# Interface substitutions in an antibody Fv against a DUF982 protein

The target is a DUF982 domain-containing protein from the Rhizobium/Agrobacterium group.

Target sequence: MSKSWKNPVLISIGEPPVETVIDSVQAASWAMIEDWPLDEGPALDKALHACTGVIEGKRKSEDARAAFVAAAEEAGILVRA

Starting Fv, numbered sequentially along each chain: VH: QVQLVQSGAEVKKPGSSVKVSCKASGGSLFIYGVSWVRQAPGQGLEWMGWIVKFLGATNYAQKFQGRVIITADESSNTAYMELNSLKSEDTAVYYCAKSRGSRPPDGPTIIIGAMRIWGQGTMVTVSS VL: DIVLTQTPLSLPVSLGDQASISCRSSQSVVDSNGNSLFHWYLQKPGQSPKLLIYKASNRFSGVPDRFSGSGSGTDFTLKISRVEAEDLGVYFCSQGDYSGNSTFGAGTKLELK

The two are predicted to dock like this:
Amino acid sequence: MSKSWKNPVLISIGEPPVETVIDSVQAASWAMIEDWPLDEGPALDKALHACTGVIEGKRKSEDARAAFVAAAEEAGILVRA
Amino acid sequence: QVQLVQSGAEVKKPGSSVKVSCKASGGSLFIYGVSWVRQAPGQGLEWMGWIVKFLGATNYAQKFQGRVIITADESSNTAYMELNSLKSEDTAVYYCAKSRGSRPPDGPTIIIGAMRIWGQGTMVTVSS
Amino acid sequence: DIVLTQTPLSLPVSLGDQASISCRSSQSVVDSNGNSLFHWYLQKPGQSPKLLIYKASNRFSGVPDRFSGSGSGTDFTLKISRVEAEDLGVYFCSQGDYSGNSTFGAGTKLELK
């Protein structure tokens, strides 16, 4: 069961880009899997592993949020953290 | 710029097994899924299965269930496809490809997306 | 159990012609945003397949704008506005399903008359 983040993350993603609210580990995971603008990156890799760890009950939801923010910065799509 | 480089051509006898490797450079192979697709001489493309390592998920086409094993080794950035109990009909070029996924409208199962980056192919010939 | 039926199986053309290839699916498959999980690939002679169009109508990086995809539900079309020599080869449609599997159409060979 994925918890909502206290502070949602706003990213600009898609074709054409649309500002999208990401408010949970599950939403973040799908954003990275589906239409993420990079096919690779160290921050992207860490964010995917962090999200998986939360889903498995092994990591805190806010740790995955921090990793996702870094991945969005790496991809150049972060609007508001 | 991720590149997929596959192991070399193999000649095998019926009843044996083959294990084809797919090594990525320029990025992690395991951020997304790795699909395996084969093509018999003069024939079309046939999807065999895929692995999404970070989700711990593996799916096989029903035709290959029980004969194919798709695995991933994160330390070497390499995926493998092993096909057992080879028959002459298994003579084909075997490709690996990186895939993304899509969120289903309902239910838990990721939908395989487009195969965006392909390896060069590995010819496997099965003959007596 | 998705079946993809491509038509035609062979499409002879002259350079500069428009070309149209159809693919019909036995089942509609969409993602959570309603996008069709339907894709087109080109395999040139002696090469690996390459992605052309994903999710019915989106051109993959580096694909010329003379290629366009359309369709929804179960009926999809790939069009080439002006065929060039580099476009010759076999075109495959493909679709993912809700079981996490994929399938390919039989292919359409685009060849010179």

All structures and binding outcomes here are computational predictions, not assay results.

## Heavy CDR1 and CDR2 along the target helices

Round 1 introduces heavy Phe30→Tyr, where the phenylalanine makes no stable target contact. Against this target, the variant is predicted to be a far better binder than the starting design and becomes the baseline. The pose shifts: heavy Tyr30 rests against target Thr52, Ile55 and Glu56, and the heavy Gly27 backbone gains hydrogen bonds to target Asp45 and His49. A hydroxyl-bearing ring probably suits this partly polar patch.

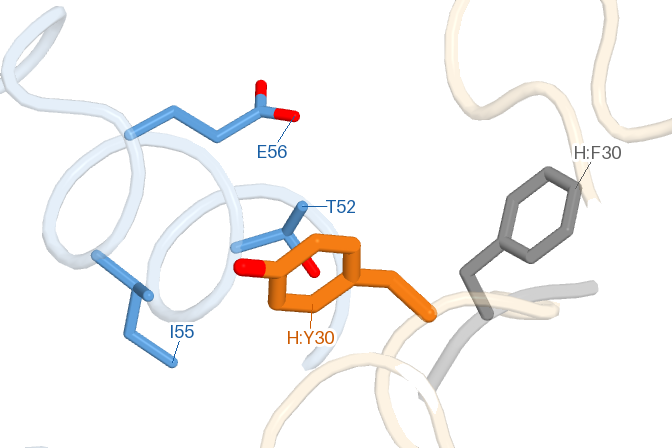
Heavy Phe30→Tyr on the new pose, with the old side chain gray, the new orange, and target Thr52, Ile55 and Glu56 blue. Each close-up shows one of several predicted models, with close polar atoms joined by dashes; the text goes by what most predictions agree on, which may be fewer bonds.

Round 2 tests heavy Gly27→Met, replacing the glycine that bonds to target Asp45 and His49. The computed verdict is strongly detrimental, and the baseline stands. Methionine loses both bonds and only grazes target Asp39 and Glu40, suggesting that a side chain prevents the loop's close approach.

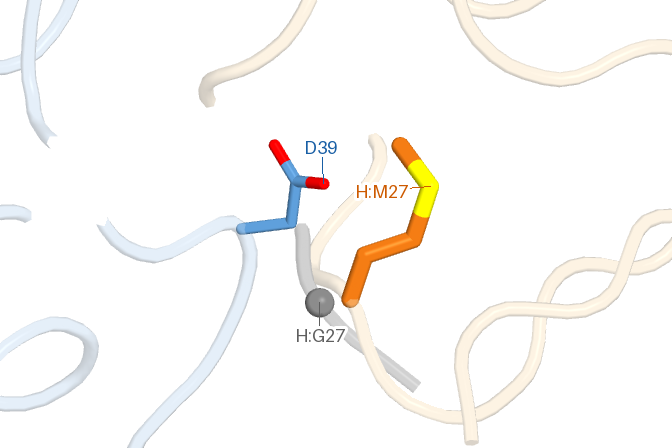
Heavy Gly27→Met on the new pose, with target Asp39.

Round 3 combines heavy Ser28→Lys and heavy Leu55→Ser. The original serine touches target Leu48 and hydrogen-bonds to Thr52; the leucine contacts target Trp30. This variant may well bind far less tightly than the baseline, as modelled, and is dropped. In a shifted pose, lysine meets target Asp45 and the new serine finds no lasting partner. Either loss of packing could be responsible.

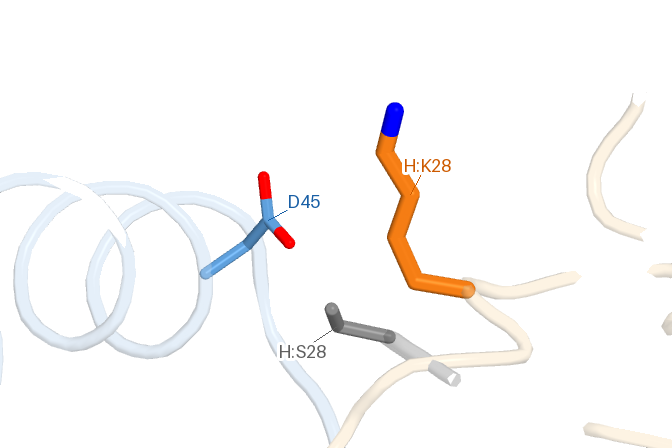
Heavy Ser28→Lys on the new pose, with target Asp45.

## The target surface from Trp30 to Asp39

Round 4 makes heavy Arg100→His in CDR3. Arginine contacts target Ile33 and Trp36, bonds to the backbone of Glu34, Trp36 and Leu38, and forms a salt bridge with Asp39. The variant is predicted to be a worse binder than the baseline and is discarded. Histidine bonds to the backbone of target Ile33 and Glu34 but probably lacks the reach and charge for Asp39.

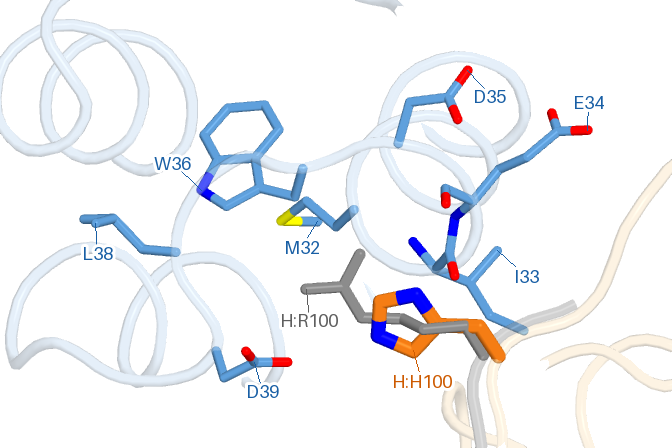
Heavy Arg100→His with target Ile33, Glu34, Trp36, Leu38 and Asp39.

Round 5 pairs heavy Tyr32→Phe with light Asn33→Tyr, both in CDR1 loops. Heavy Tyr32 lies against target Ile33 and Leu48, while light Asn33 brushes target Asp35. The prediction is strongly unfavorable, and neither is kept. Phenylalanine retains only target Ile33, and the new tyrosine skims Glu34 and Asp35. These modest changes do not explain so large a loss.

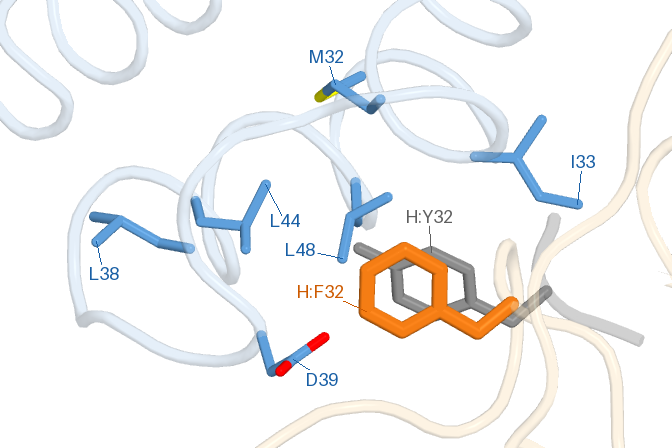
Heavy Tyr32→Phe with target Met32, Ile33 and Leu48.

Round 6 combines heavy Arg100→Leu with light Phe60→Lys in CDR2. Both original residues meet target Asp39, through a salt bridge and packing respectively. The variant is expected to bind far less tightly, so the baseline holds. Lysine now pairs with target Asp39, but leucine keeps only its Ile33 contact. Supplying the charge elsewhere apparently cannot replace arginine's hydrogen bonds to the target backbone.

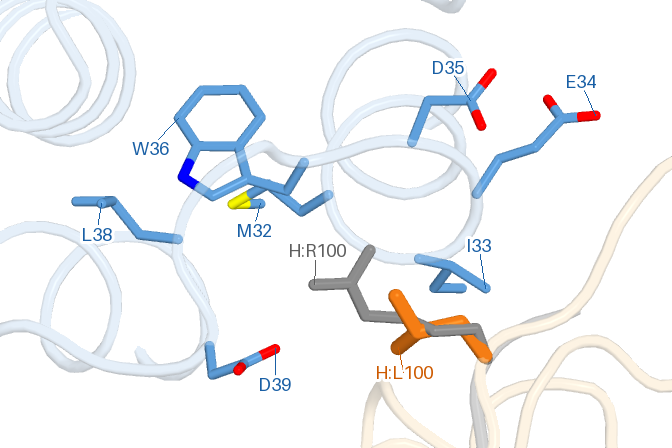
Heavy Arg100→Leu with target Ile33, Trp36, Leu38 and Asp39.

Round 7 joins heavy Tyr32→Arg to heavy Phe54→Leu in CDR2. The tyrosine touches target Ile33 and Leu48; the phenylalanine covers Ser29, Trp30, Ile33 and Ile55. The variant is modelled as about as good a binder as the baseline, which is retained. Arginine preserves the tyrosine's packing and bonds to the backbone of target Met32, Leu38 and Asp39. Leucine trades target Trp30 and Ile55 for Cys51 and Thr52. Gains and losses may cancel.

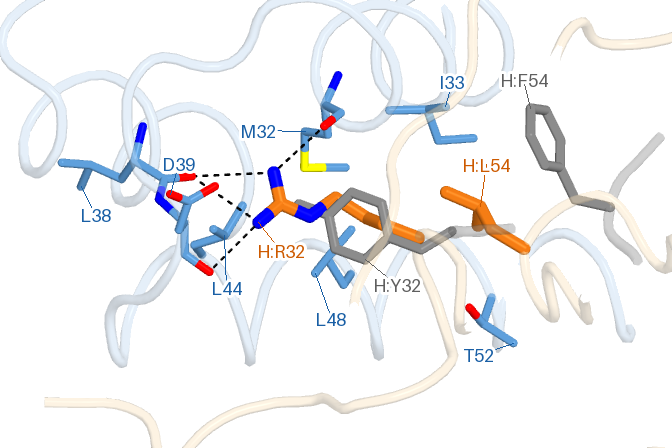
Heavy Tyr32→Arg and Phe54→Leu with target Met32, Ile33, Leu38, Asp39, Leu48 and Thr52.

Round 8 makes heavy Ile110→Leu, at a CDR3 contact with target Trp30. The computed verdict is sharply detrimental, and isoleucine stays. Leucine still touches the tryptophan, but heavy Phe54 no longer does, and heavy Gly27 loses its bond to target His49. Side-chain branching may therefore influence how neighboring loops settle.

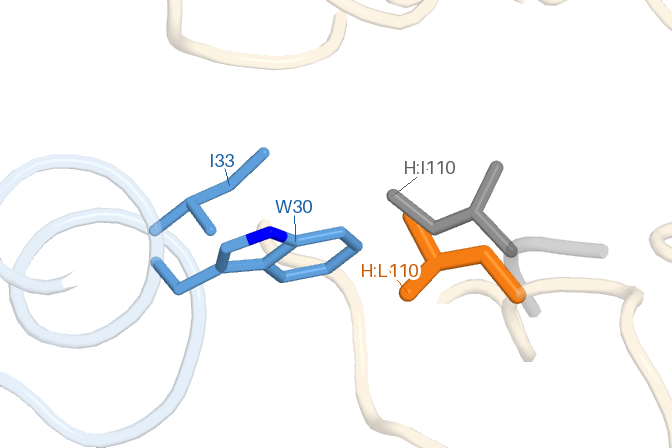
Heavy Ile110→Leu with target Trp30 and Ile33.

## Heavy loops between target Asp39 and Ile55

Round 9 combines heavy Gly27→Leu and heavy Tyr32→Met. Glycine bonds to target Asp45 and His49, and tyrosine contacts Ile33 and Leu48. The pair may well bind less tightly, by prediction, and is set aside. Both new residues make only glancing contacts, which a new salt bridge from heavy Lys98 to target Asp39 seemingly fails to offset.

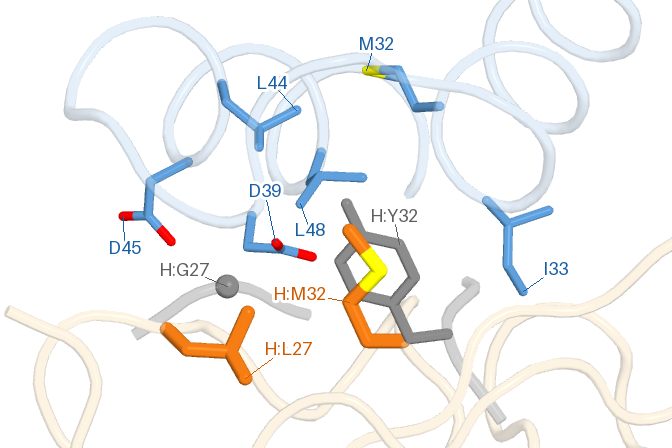
Heavy Gly27→Leu and Tyr32→Met with target Met32, Asp39, Asp45 and Leu48.

Round 10 tests heavy Ile31→Asn, where isoleucine sits against target Ser29 and Leu48. The variant is predicted to be a far worse binder and is not kept. Asparagine retains target Leu48 and bonds to Thr52, but heavy Gly27 and Gly101 lose backbone bonds to target His49 and Ile33, respectively. Nonpolar bulk seems more useful here than an added polar contact.

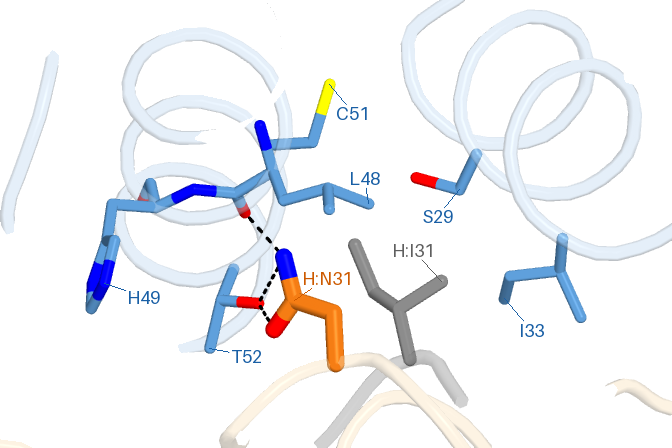
Heavy Ile31→Asn with target Ser29, Leu48 and Thr52.

Round 11 introduces heavy Arg116→Asn at a CDR3 salt bridge with target Asp39. The modelled effect is strongly detrimental, so arginine remains. Asparagine offers that aspartate only a hydrogen bond, and heavy Gly27 loses its backbone bonds. The charge pair probably helps position the wider interface.

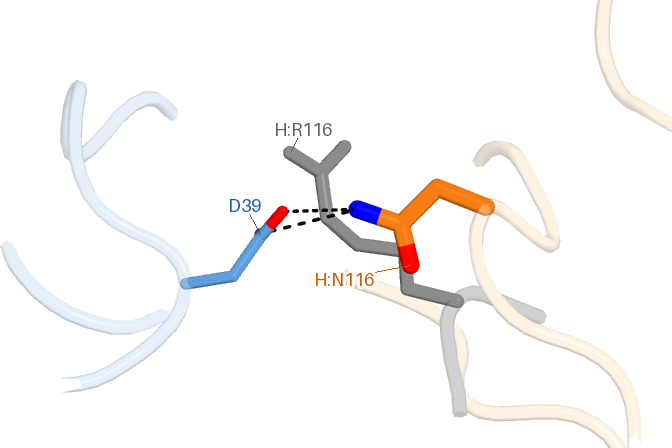
Heavy Arg116→Asn with target Asp39.

Round 12 pairs heavy Ser28→Asn with heavy Phe54→Leu. Serine contacts target Leu48 and Thr52, and phenylalanine covers the patch around Ile33. Together they are expected to give far weaker binding and are dropped. The pose moves, leaving asparagine grazing target Asp45 and leucine touching only Ser29. Compared with round 7, this suggests that the leucine's fit depends on the accompanying substitution.

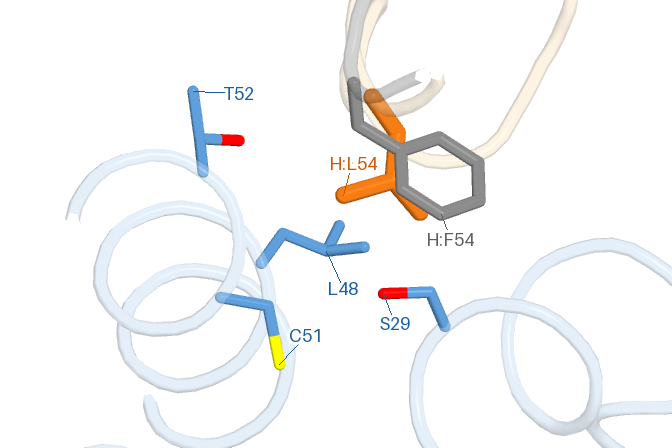
Heavy Phe54→Leu on the new pose, with target Ser29, Leu48, Cys51 and Thr52.

Round 13 makes heavy Gly27→Tyr and heavy Phe54→Ile, at the backbone bonds to target Asp45 and His49 and the patch around Ile33. The variant is computed to be a far worse binder, and the baseline stands. Tyrosine lies against target Gly41, Pro42 and Asp45, while isoleucine keeps only Ile33. The new packing apparently cannot repay the lost bonds and aromatic coverage.

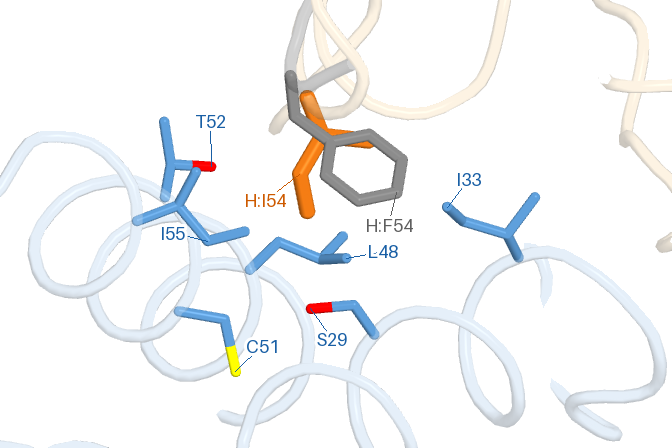
Heavy Phe54→Ile on the new pose, with target Ser29, Ile33 and Ile55.

## Around target Glu34, Asp35 and Glu15

Round 14 combines heavy Gly27→His with heavy Arg103→Trp in CDR3. Glycine bonds to target Asp45 and His49; arginine touches Trp30 and holds Glu34 through a salt bridge and a backbone hydrogen bond. The predicted verdict is strongly detrimental, and neither is kept. No reliable pose emerges, so contacts cannot explain the result.

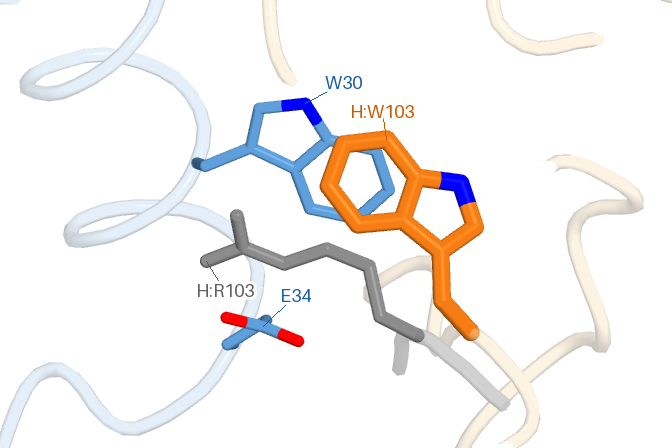
Heavy Arg103→Trp superimposed on the baseline pose, with target Trp30 and Glu34.

Round 15 combines light Asn33→Lys in CDR1 with light Asn58→Arg in CDR2. The asparagines brush target Asp35 and Glu15, respectively. As modelled, the variant may well bind more tightly, and it becomes the baseline. Lysine forms a salt bridge with target Asp35, while arginine lies against Glu15 and pairs with its charge. Longer, positive side chains likely suit these acids, although their contributions are not separated.

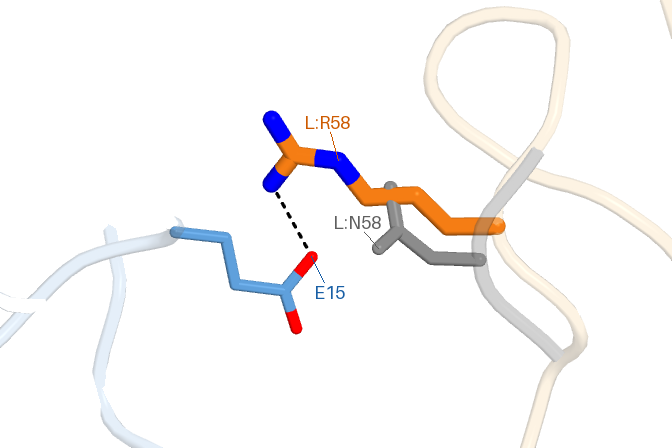
Light Asn58→Arg with target Glu15.

## Heavy CDR1 and CDR3 near target Leu48 and Ile33

Round 16 adds heavy Ile31→Thr and heavy Gly101→Leu to this baseline. Isoleucine touches target Ser29 and Leu48, and glycine shares a backbone hydrogen bond with Ile33. The variant is predicted to be a worse binder and is discarded. Leucine keeps that bond and adds packing against target Trp30 and Ile33, but threonine loses Ser29, and heavy Tyr30 loses packing against target Ile55 and Glu56. Looser CDR1 packing may outweigh the gains.

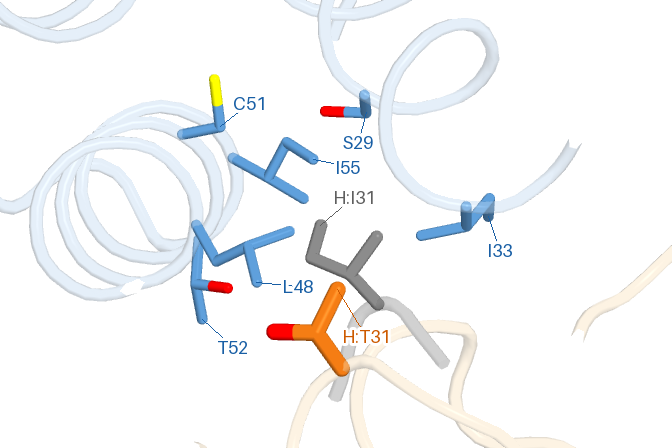
Heavy Ile31→Thr with target Ser29, Ile33 and Leu48.

Round 17 pairs heavy Ile31→Thr, again at target Ser29 and Leu48, with heavy Ile111→Leu, at a position without stable target contact. The computed verdict is strongly detrimental, and the baseline holds. The pose shifts, threonine meets target Leu44 and Leu48, and heavy Gly27 loses its backbone bonds. Heavy Leu111 gains no contact, so any effect it has is probably indirect.

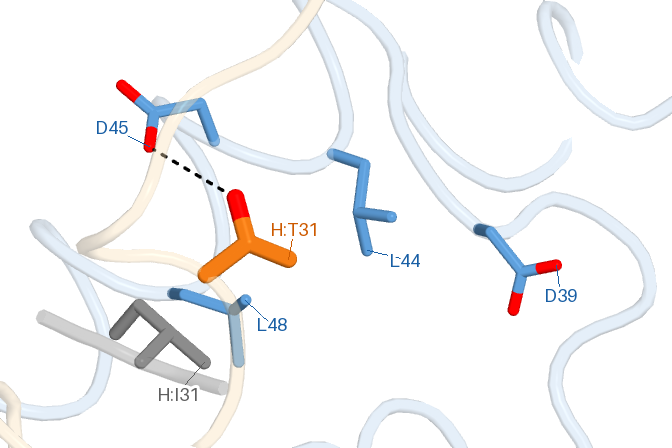
Heavy Ile31→Thr on the new pose, with target Leu44, Asp45 and Leu48.

## The whole interface

The best design carries heavy Phe30→Tyr, light Asn33→Lys and light Asn58→Arg. It is predicted to bind far better than the starting Fv, with a confidently modelled interface.

Final Fv: VH: QVQLVQSGAEVKKPGSSVKVSCKASGGSLYIYGVSWVRQAPGQGLEWMGWIVKFLGATNYAQKFQGRVIITADESSNTAYMELNSLKSEDTAVYYCAKSRGSRPPDGPTIIIGAMRIWGQGTMVTVSS VL: DIVLTQTPLSLPVSLGDQASISCRSSQSVVDSKGNSLFHWYLQKPGQSPKLLIYKASRRFSGVPDRFSGSGSGTDFTLKISRVEAEDLGVYFCSQGDYSGNSTFGAGTKLELK

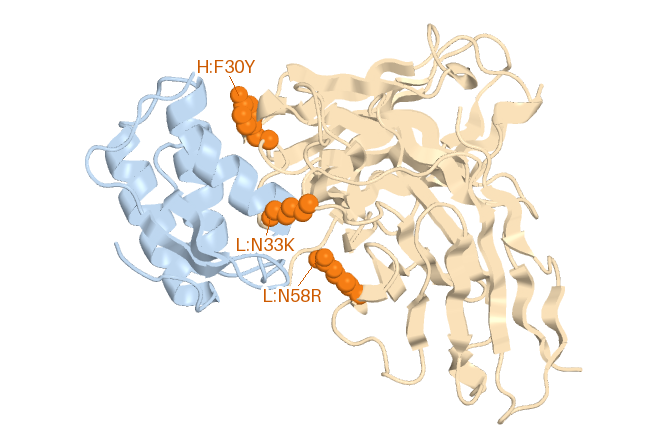
The final complex, with the target pale blue, the binder pale orange and the substituted side chains as orange spheres.

The predictions favor close packing on the target's helices and positive charge facing its acidic residues. In heavy CDR1, they favor glycine at 27 for backbone bonding, tyrosine at 30 against target Thr52, Ile55 and Glu56, and isoleucine at 31 against target Leu48. Heavy Ile110 suits target Trp30. Heavy Ser28, Tyr32, Phe54 and Leu55 complete the packing, although they are tested only in pairs, and heavy Arg32 with Leu54 is tolerated.

Among the charged contacts, the predictions favor heavy Arg100 and Arg116 at target Asp39, and light Lys33 together with light Arg58 at target Asp35 and Glu15. Heavy Arg103 and light Lys55 add salt bridges to target Glu34 and Asp35. The models argue against bulk at heavy 27, small polar residues at heavy 31, and shorter, neutral replacements for the arginines at target Asp39. Even exchanging heavy Ile110 for its isomer leucine carries a large predicted cost.